The target was 30S ribosomal protein S17 from the Patescibacteria group, an RNA-binding component of the small ribosomal subunit. The site comprised mainly strand residues, together with loop residues near both ends of the chain. The binder was a 124-residue nanobody, numbered sequentially rather than by an antibody scheme. All structures and binding effects reported here were computed, not measured in a laboratory.

Target sequence: MKTYLATVVANKMPKTVVVERVIKKTHPIYKKVLLREHRLKVHTEEPLNIGDVVEIAQTRPLSKDKHFRVVSKVSLEKKV

Starting nanobody: QVQLVESGGGLVQAGDSLTLSCAASGRTDSIYWMGWFRQHPGKEREFVASIISENGRTYYADSVKGRFTISRDDVKNMVYLQMNSLKPEDTAVYYCAALAADYYYGGVSYEGYWGQGTQVTVSS

The predicted pose of the binder on its target:
């Protein structure tokens, strides 16, 4: 299962958040970083806040424009 | 690996301003975001502010919106927290944090890193 990091940018819909992915590519010859921002609706079973970082994966279409789900919420709390 | 070192903490009066700095070193090219957490006496760490490395988007806890500003200097690998209109309730140890991410065939791996913290004390 391929997963990606994304950041929650909207959370006002039931069981759905809008997340943003940034795809960073470095051109092999020019060494220029190319950034592409992509927003998508993602299914979630847990409440999420704007700014939360989540791990998402592609899933069967849950609606016309919802093809991803949250796998987990990334935690930055100090472990130990 | 990533190392984080905070500086700029101290004792100030209510209403004052203070700037915290966080220097990042090591594999800084893997950082997905950097941010600040704080820990009040006897409580768990709470989120303060973050900045996404690639696009510079910023996020703030409701308790600090409008008073705190996070910013970044990519040349120096520094992240700053400008704290204005400080209140006694802002008294805490402030921690710099970073999330490093590496993509591999089949997914992403990530790891969180923390600085050792810097004390901010706001007296009334």
């Amino acid at each position: 299962m391929k997963t990606y990091l994304a950041t929650v940018v909207a959370n006002k819909m039931p069981k759905t958040v809008v997340v943003e992915r940034v795809i960073k590519k470095t051109h092999p010859i020019y060494k220029k970083v190319l950034l592409r921002e992509h927003r998508l609706k993602v299914h979630t079973e847990e409440p999420l806040n704007i700014g939360d970082v989540v791990e998402i994966a592609q899933t069967r279409p849950l609606s016309k424009d919802k093809h991803f789900r949250v796998v987990s919420k990334v935690s930055l709390e100090k472990k130990v | 690996q990533v190392q984080l070192v905070e500086s700029g903490g101290g004792l100030v009066q209510a209403g004052d301003s203070l700037t915290l700095s966080c220097a990042a070193s090591g594999r800084t090219d893997s950082i997905y975001w950097m941010g600040w957490f704080r820990q009040h006496p006897g409580k768990e760490r709470e989120f303060v502010a973050s900045i996404i490395s690639e696009n510079g988007r910023t996020y703030y806890a409701d308790s600090v919106k409008g008073r705190f500003t996070i910013s970044r200097d990519d040349v120096k690998n520094m992240v700053y927290l400008q704290m204005n209109s400080l209140k006694p309730e802002d008294t805490a140890v402030y921690y710099c944090a970073a999330l490093a991410a590496d993509y591999y065939y089949g997914g992403v791996s990530y790891e969180g890193y923390w600085g050792q913290g810097t004390q901010v004390t706001v007296s009334s």

In the starting model, CDR1 and CDR3 covered the target's hydrophobic L5, V53, V74 and L76, with framework residues also packing on L76. CDR2 reached from target I50 to the charged area around E20, K24 and E37. Each variant was made from, and compared with, the best design at that point, termed the parent. All substitutions were in the binder.

## Variant 1: Y110V

Y110 in CDR3 packed on target L5 and V74. The Y110V mutant looked like a step backward in predicted binding and was dropped. Valine kept these partners, but binder Y103 lost its hydrogen bond to the target L5 backbone, among other shifts. The larger ring may have helped hold the loop in position.

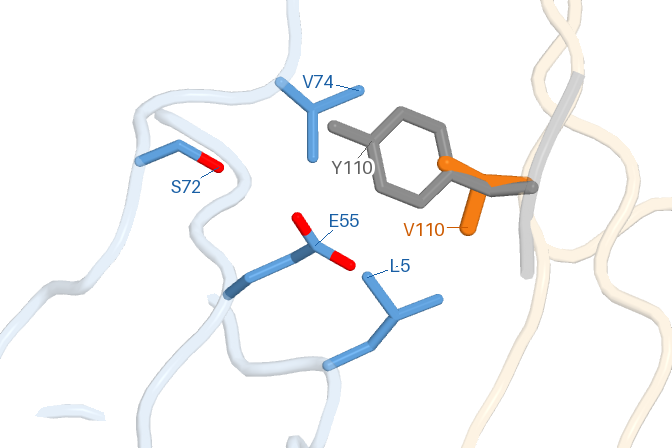
Y110V with target L5, E55, S72 and V74, showing the old side chain in gray, the new one in orange and target residues in blue. Throughout, dashed lines are the polar contacts of just the one model drawn; only those that persist from model to model count as bonds in the text.

## Variant 2: A101S

A101 in CDR3 only grazed target L5. A101S appeared to hurt predicted binding severely, and the parent was retained. The variant could not be placed reliably on the target, a result that so marginal a contact did not explain.

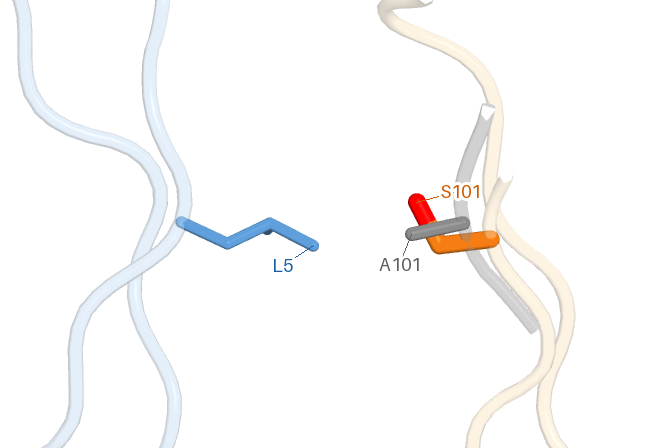
A101S beside target L5.

## Variant 3: Y59F

Y59 in CDR2 lay against target T7, I50 and G51. With Y59F, the complex was predicted to form more readily, and this variant became the parent. Phenylalanine kept those contacts and added target V9, while binder V108 gained a backbone hydrogen bond with target T3. This largely nonpolar patch probably suited a ring without a hydroxyl.

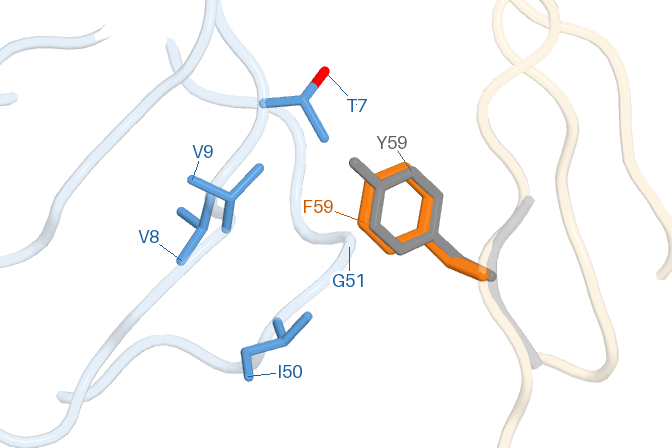
Y59F with target T7, V8, V9, I50 and G51.

## Variant 4: Y105W

Y105 in CDR3 made only glancing contact with target K2. Y105W behaved in the model as a binder roughly equivalent to the parent and was not adopted. Tryptophan remained just as peripheral, so its extra surface apparently went unused. Binder V108 lost its contacts with target T3 at no evident cost.

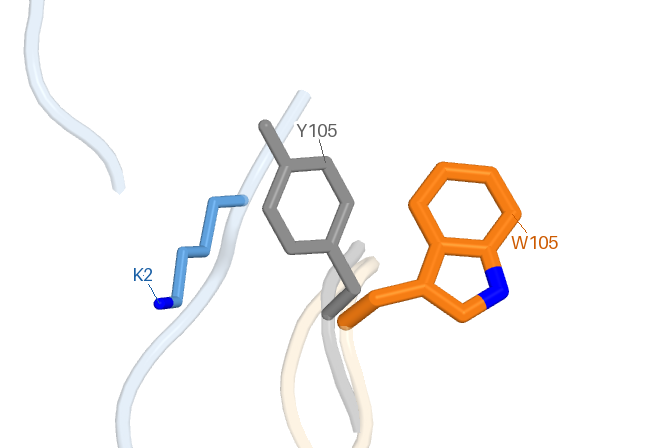
Y105W beside target K2.

## Variant 5: W33Y

W33 in CDR1 packed on target V53 and L76. The binder with W33Y was predicted to outbind the parent and replaced it. Tyrosine touched the same residues. The smaller ring may have fitted better, although the contacts showed no clear cause.

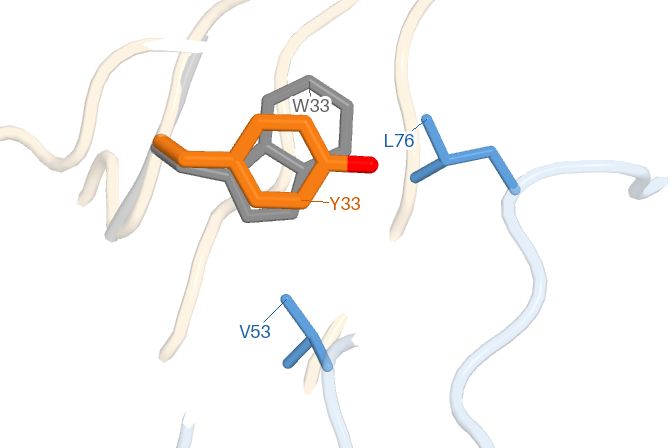
W33Y with target V53 and L76.

## Variant 6: Y32G, N55T, G106R, G107E

Y32 in CDR1 packed on target L5 and V53 and hydrogen-bonded to T7. N55 in CDR2 hydrogen-bonded to target E20 and E37 and touched V22, while G106 and G107 in CDR3 skimmed the target's N-terminus. The combined mutant looked like a large step backward in predicted binding and was discarded. No dependable pose emerged. Removing the Y32 ring was a plausible cause, but no substitution was tested alone.

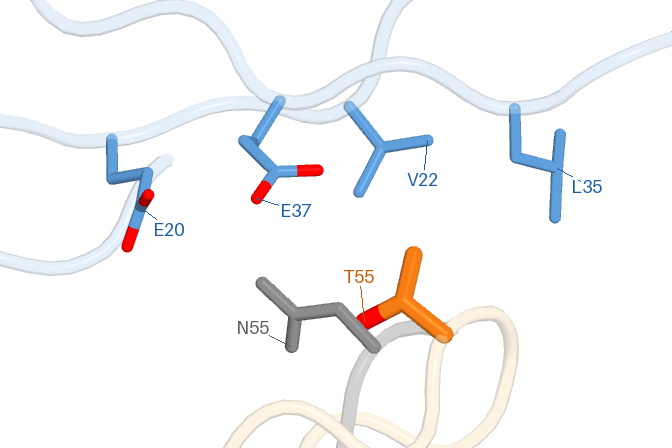
N55T with target E20, V22, L35 and E37.

## Variant 7: Y110N

The parent's Y110 still rested on target L5 and V74. Y110N appeared to weaken predicted binding greatly and was not kept. Asparagine retained V74 and hydrogen-bonded to target E55, and its backbone bonded to K78, but it left L5. Binder Y103 also lost its hold on target Y4 and L5. As with valine, a smaller side chain seemed to unsettle CDR3, and new polar contacts did not compensate.

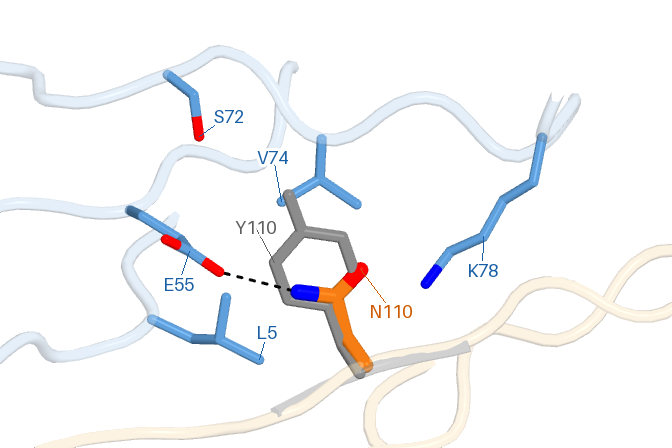
Y110N with target L5, E55, S72, V74 and K78.

## Variant 8: Y32W, F59L, Y103E, Y110F

Binder Y32 and Y110 both contacted target L5, and F59 covered the patch around I50. Y103 in CDR3 packed on target Y4 and hydrogen-bonded to the L5 backbone. With these substitutions, the complex was predicted to form far less readily, so the parent stood. The binding mode was unresolved. Several aromatic contacts had been altered together, and their individual costs could not be separated.

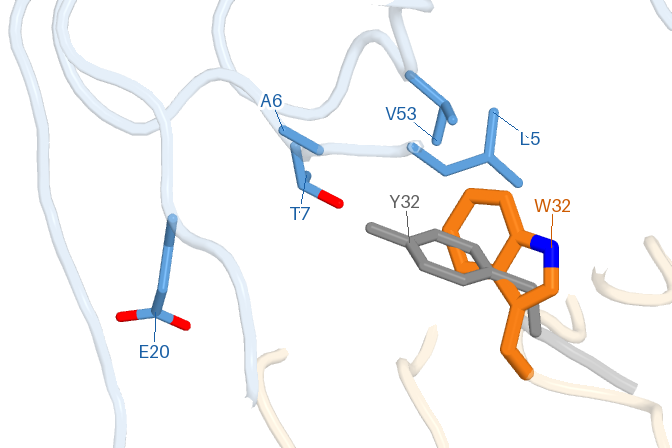
Y32W, with the variant overlaid on the parent's pose, near target L5, A6, T7, E20 and V53.

## Variant 9: Y32K, F59Y, Y103A, E111H

Binder Y32, F59 and Y103 lay along the target strand from Y4 to V9, whereas E111 in CDR3 only brushed target K78. This variant behaved as a severely compromised binder in the predictions and was set aside. It had no reliable pose. F59Y undid an earlier gain, and losing the rings at 32 and 103 probably added to the damage.

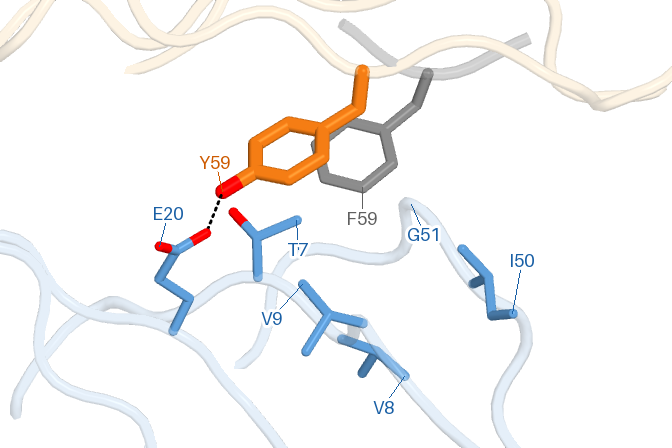
F59Y with target T7, V8, V9, E20, I50 and G51.

## Variant 10: E54D

E54 in CDR2 packed on target V22 and K24 and formed a salt bridge with K24. The binder with E54D was predicted to outperform the parent and was carried forward. Aspartate kept the salt bridge and the V22 contact but no longer packed on K24. The shorter side chain may have made the same charge pair with less loss of flexibility.

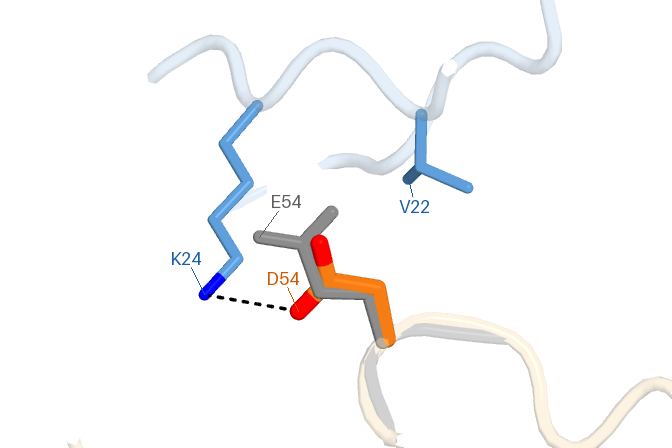
E54D with target V22 and K24.

## Variant 11: V108M

V108 in CDR3 packed on target T3, Y4, L5 and E55. The V108M mutant looked essentially unchanged in predicted binding, and valine was retained. Methionine had the same partners, and binder Y32 picked up target A6. The position apparently accepted a longer nonpolar side chain without benefiting from it.

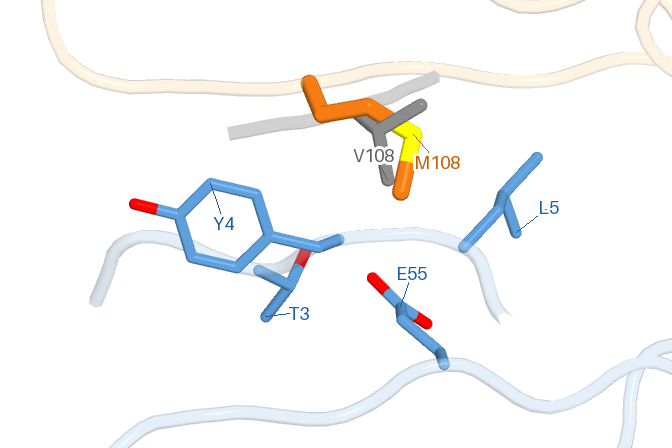
V108M with target T3, Y4, L5 and E55.

## Variant 12: Y33F

Y33 in CDR1 sat against target V53 and L76. Y33F appeared about neutral for predicted binding, leaving the parent in place. Phenylalanine preserved this packing, suggesting that the hydroxyl was dispensable and that the earlier advantage over tryptophan reflected ring size or shape.

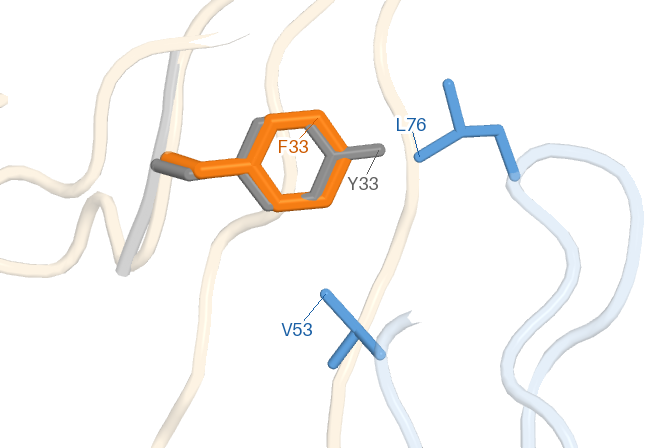
Y33F with target V53 and L76.

## Variant 13: A97G, A101S, D102Y, G107R

In CDR3, A97 grazed target L76, A101 grazed L5, and G107 skimmed K2 and T3. D102 had no persistent target contact. With these substitutions, the complex was predicted to form more readily, and the variant became the parent.

R107 hydrogen-bonded to the target M1 backbone, and binder G106 gained a backbone hydrogen bond with target T3. G97 and S101 stayed marginal, and Y102 still lacked a lasting contact. No single substitution could be credited. A101S, highly unfavorable alone in the starting design, was tolerated here, so its effect seemed to depend on the surrounding sequence.

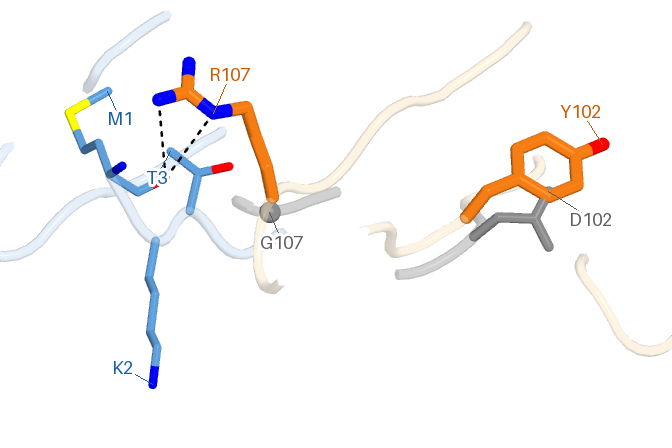
G107R and D102Y, shown with target M1, K2 and T3.

## Variant 14: L99N

L99 in CDR3 packed on target V74 and L76. L99N behaved as a much poorer binder in the predictions and was rejected. No credible pose was obtained. A polar amide was probably a poor substitute for leucine against these hydrophobic side chains.

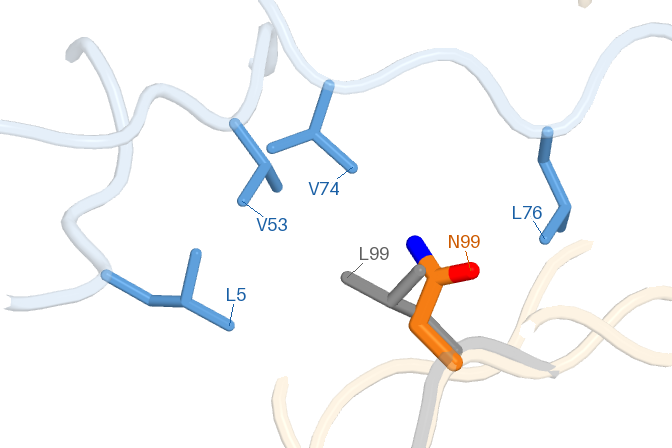
L99N, with the variant overlaid on the parent's pose, near target L5, V53, V74 and L76.

## Variant 15: R107G

R107 in CDR3 hydrogen-bonded to the target M1 backbone. The binder with R107G was predicted to roughly match the parent, which was kept. Glycine only skimmed target K2 and T3, and the bond between binder G106 and target T3 disappeared. These bonds therefore seemed to add little, pointing to some part of A97G, A101S and D102Y as the source of the gain in variant 13.

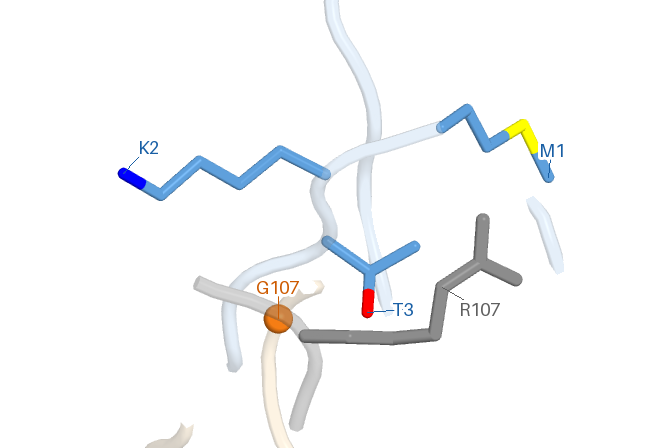
R107G with target M1, K2 and T3.

## Variant 16: V108D

V108 packed on target T3, Y4, L5 and E55, and its backbone hydrogen-bonded to T3. The V108D mutant looked like a step backward in predicted binding and was dropped. Aspartate exchanged these contacts for a salt bridge with target K2, and binder Y103 disengaged from target Y4 and L5. The charge pair apparently could not replace the packing that valine or methionine provided.

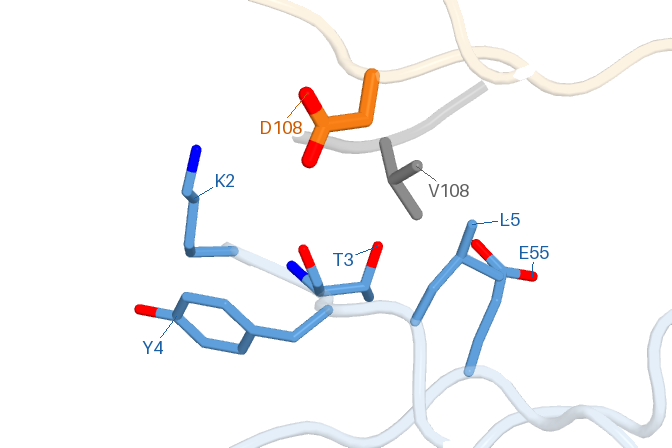
V108D with target K2, T3, Y4, L5 and E55.

## Variant 17: Y32E, R107S, Y110N, Y113S

Binder Y32 engaged target L5, T7 and V53, R107 bonded to M1, and Y110 covered L5 and V74. Y113 in CDR3 lightly touched target L76. Together, the substitutions appeared to reduce predicted binding sharply, and the parent was retained. The pose was indeterminate. Y110N had been very costly alone in an earlier parent and may have sufficed to cause the loss.

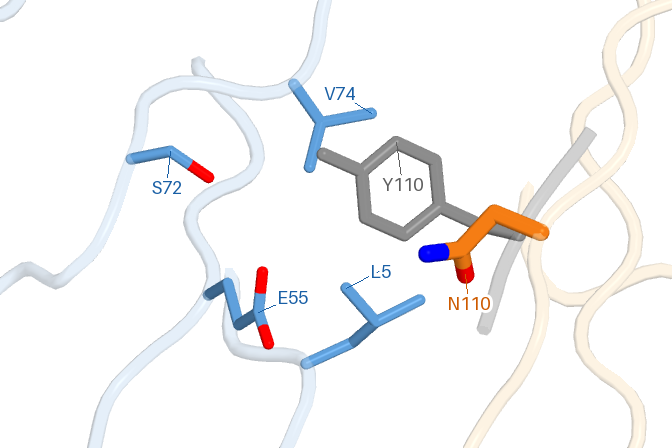
Y110N, with the variant overlaid on the parent's pose, near target L5, E55, S72 and V74.

## Final design and target preferences

Variant 13 was the best overall, carrying W33Y, E54D, Y59F, A97G, A101S, D102Y and G107R. Its interface was modelled with confidence, and its predicted binding far exceeded that of the starting nanobody.

Final nanobody: QVQLVESGGGLVQAGDSLTLSCAASGRTDSIYYMGWFRQHPGKEREFVASIISDNGRTFYADSVKGRFTISRDDVKNMVYLQMNSLKPEDTAVYYCGALASYYYYGRVSYEGYWGQGTQVTVSS

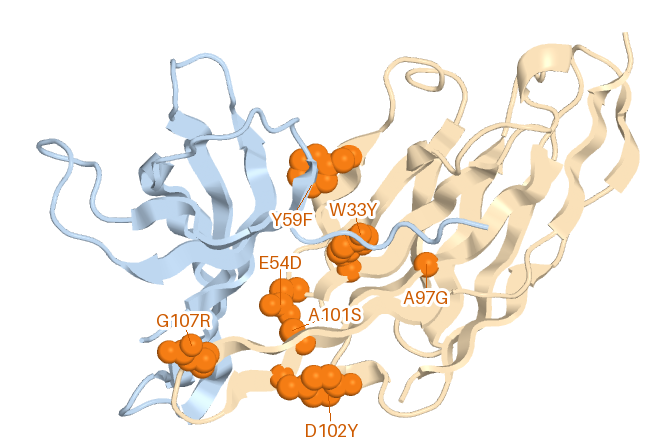
The final complex, with the target in pale blue, the binder in pale orange and side chains that differ from the start as orange spheres.

The predictions favored nonpolar coverage of target L5, V53, V74 and L76. In the binder, this meant leucine at 99, tyrosine at 110, valine or methionine at 108, and tyrosine or phenylalanine at 33. Phenylalanine at 59 suited target V9 and I50. Binder Y32 and Y103 combined packing with hydrogen bonds to the target strand and appeared worth preserving, although they were replaced only alongside other substitutions.

At the charged edge, the predictions favored aspartate at binder 54 opposite target K24. Binder N55 and R57 paired with target E20 and E37 but were not tested individually. Extra bulk at binder 105 and side-chain bonding from 107 offered little. The changes to avoid were shrinking Y110 and placing small polar or charged residues at 99, 108 or 110, even where they formed new hydrogen bonds or salt bridges.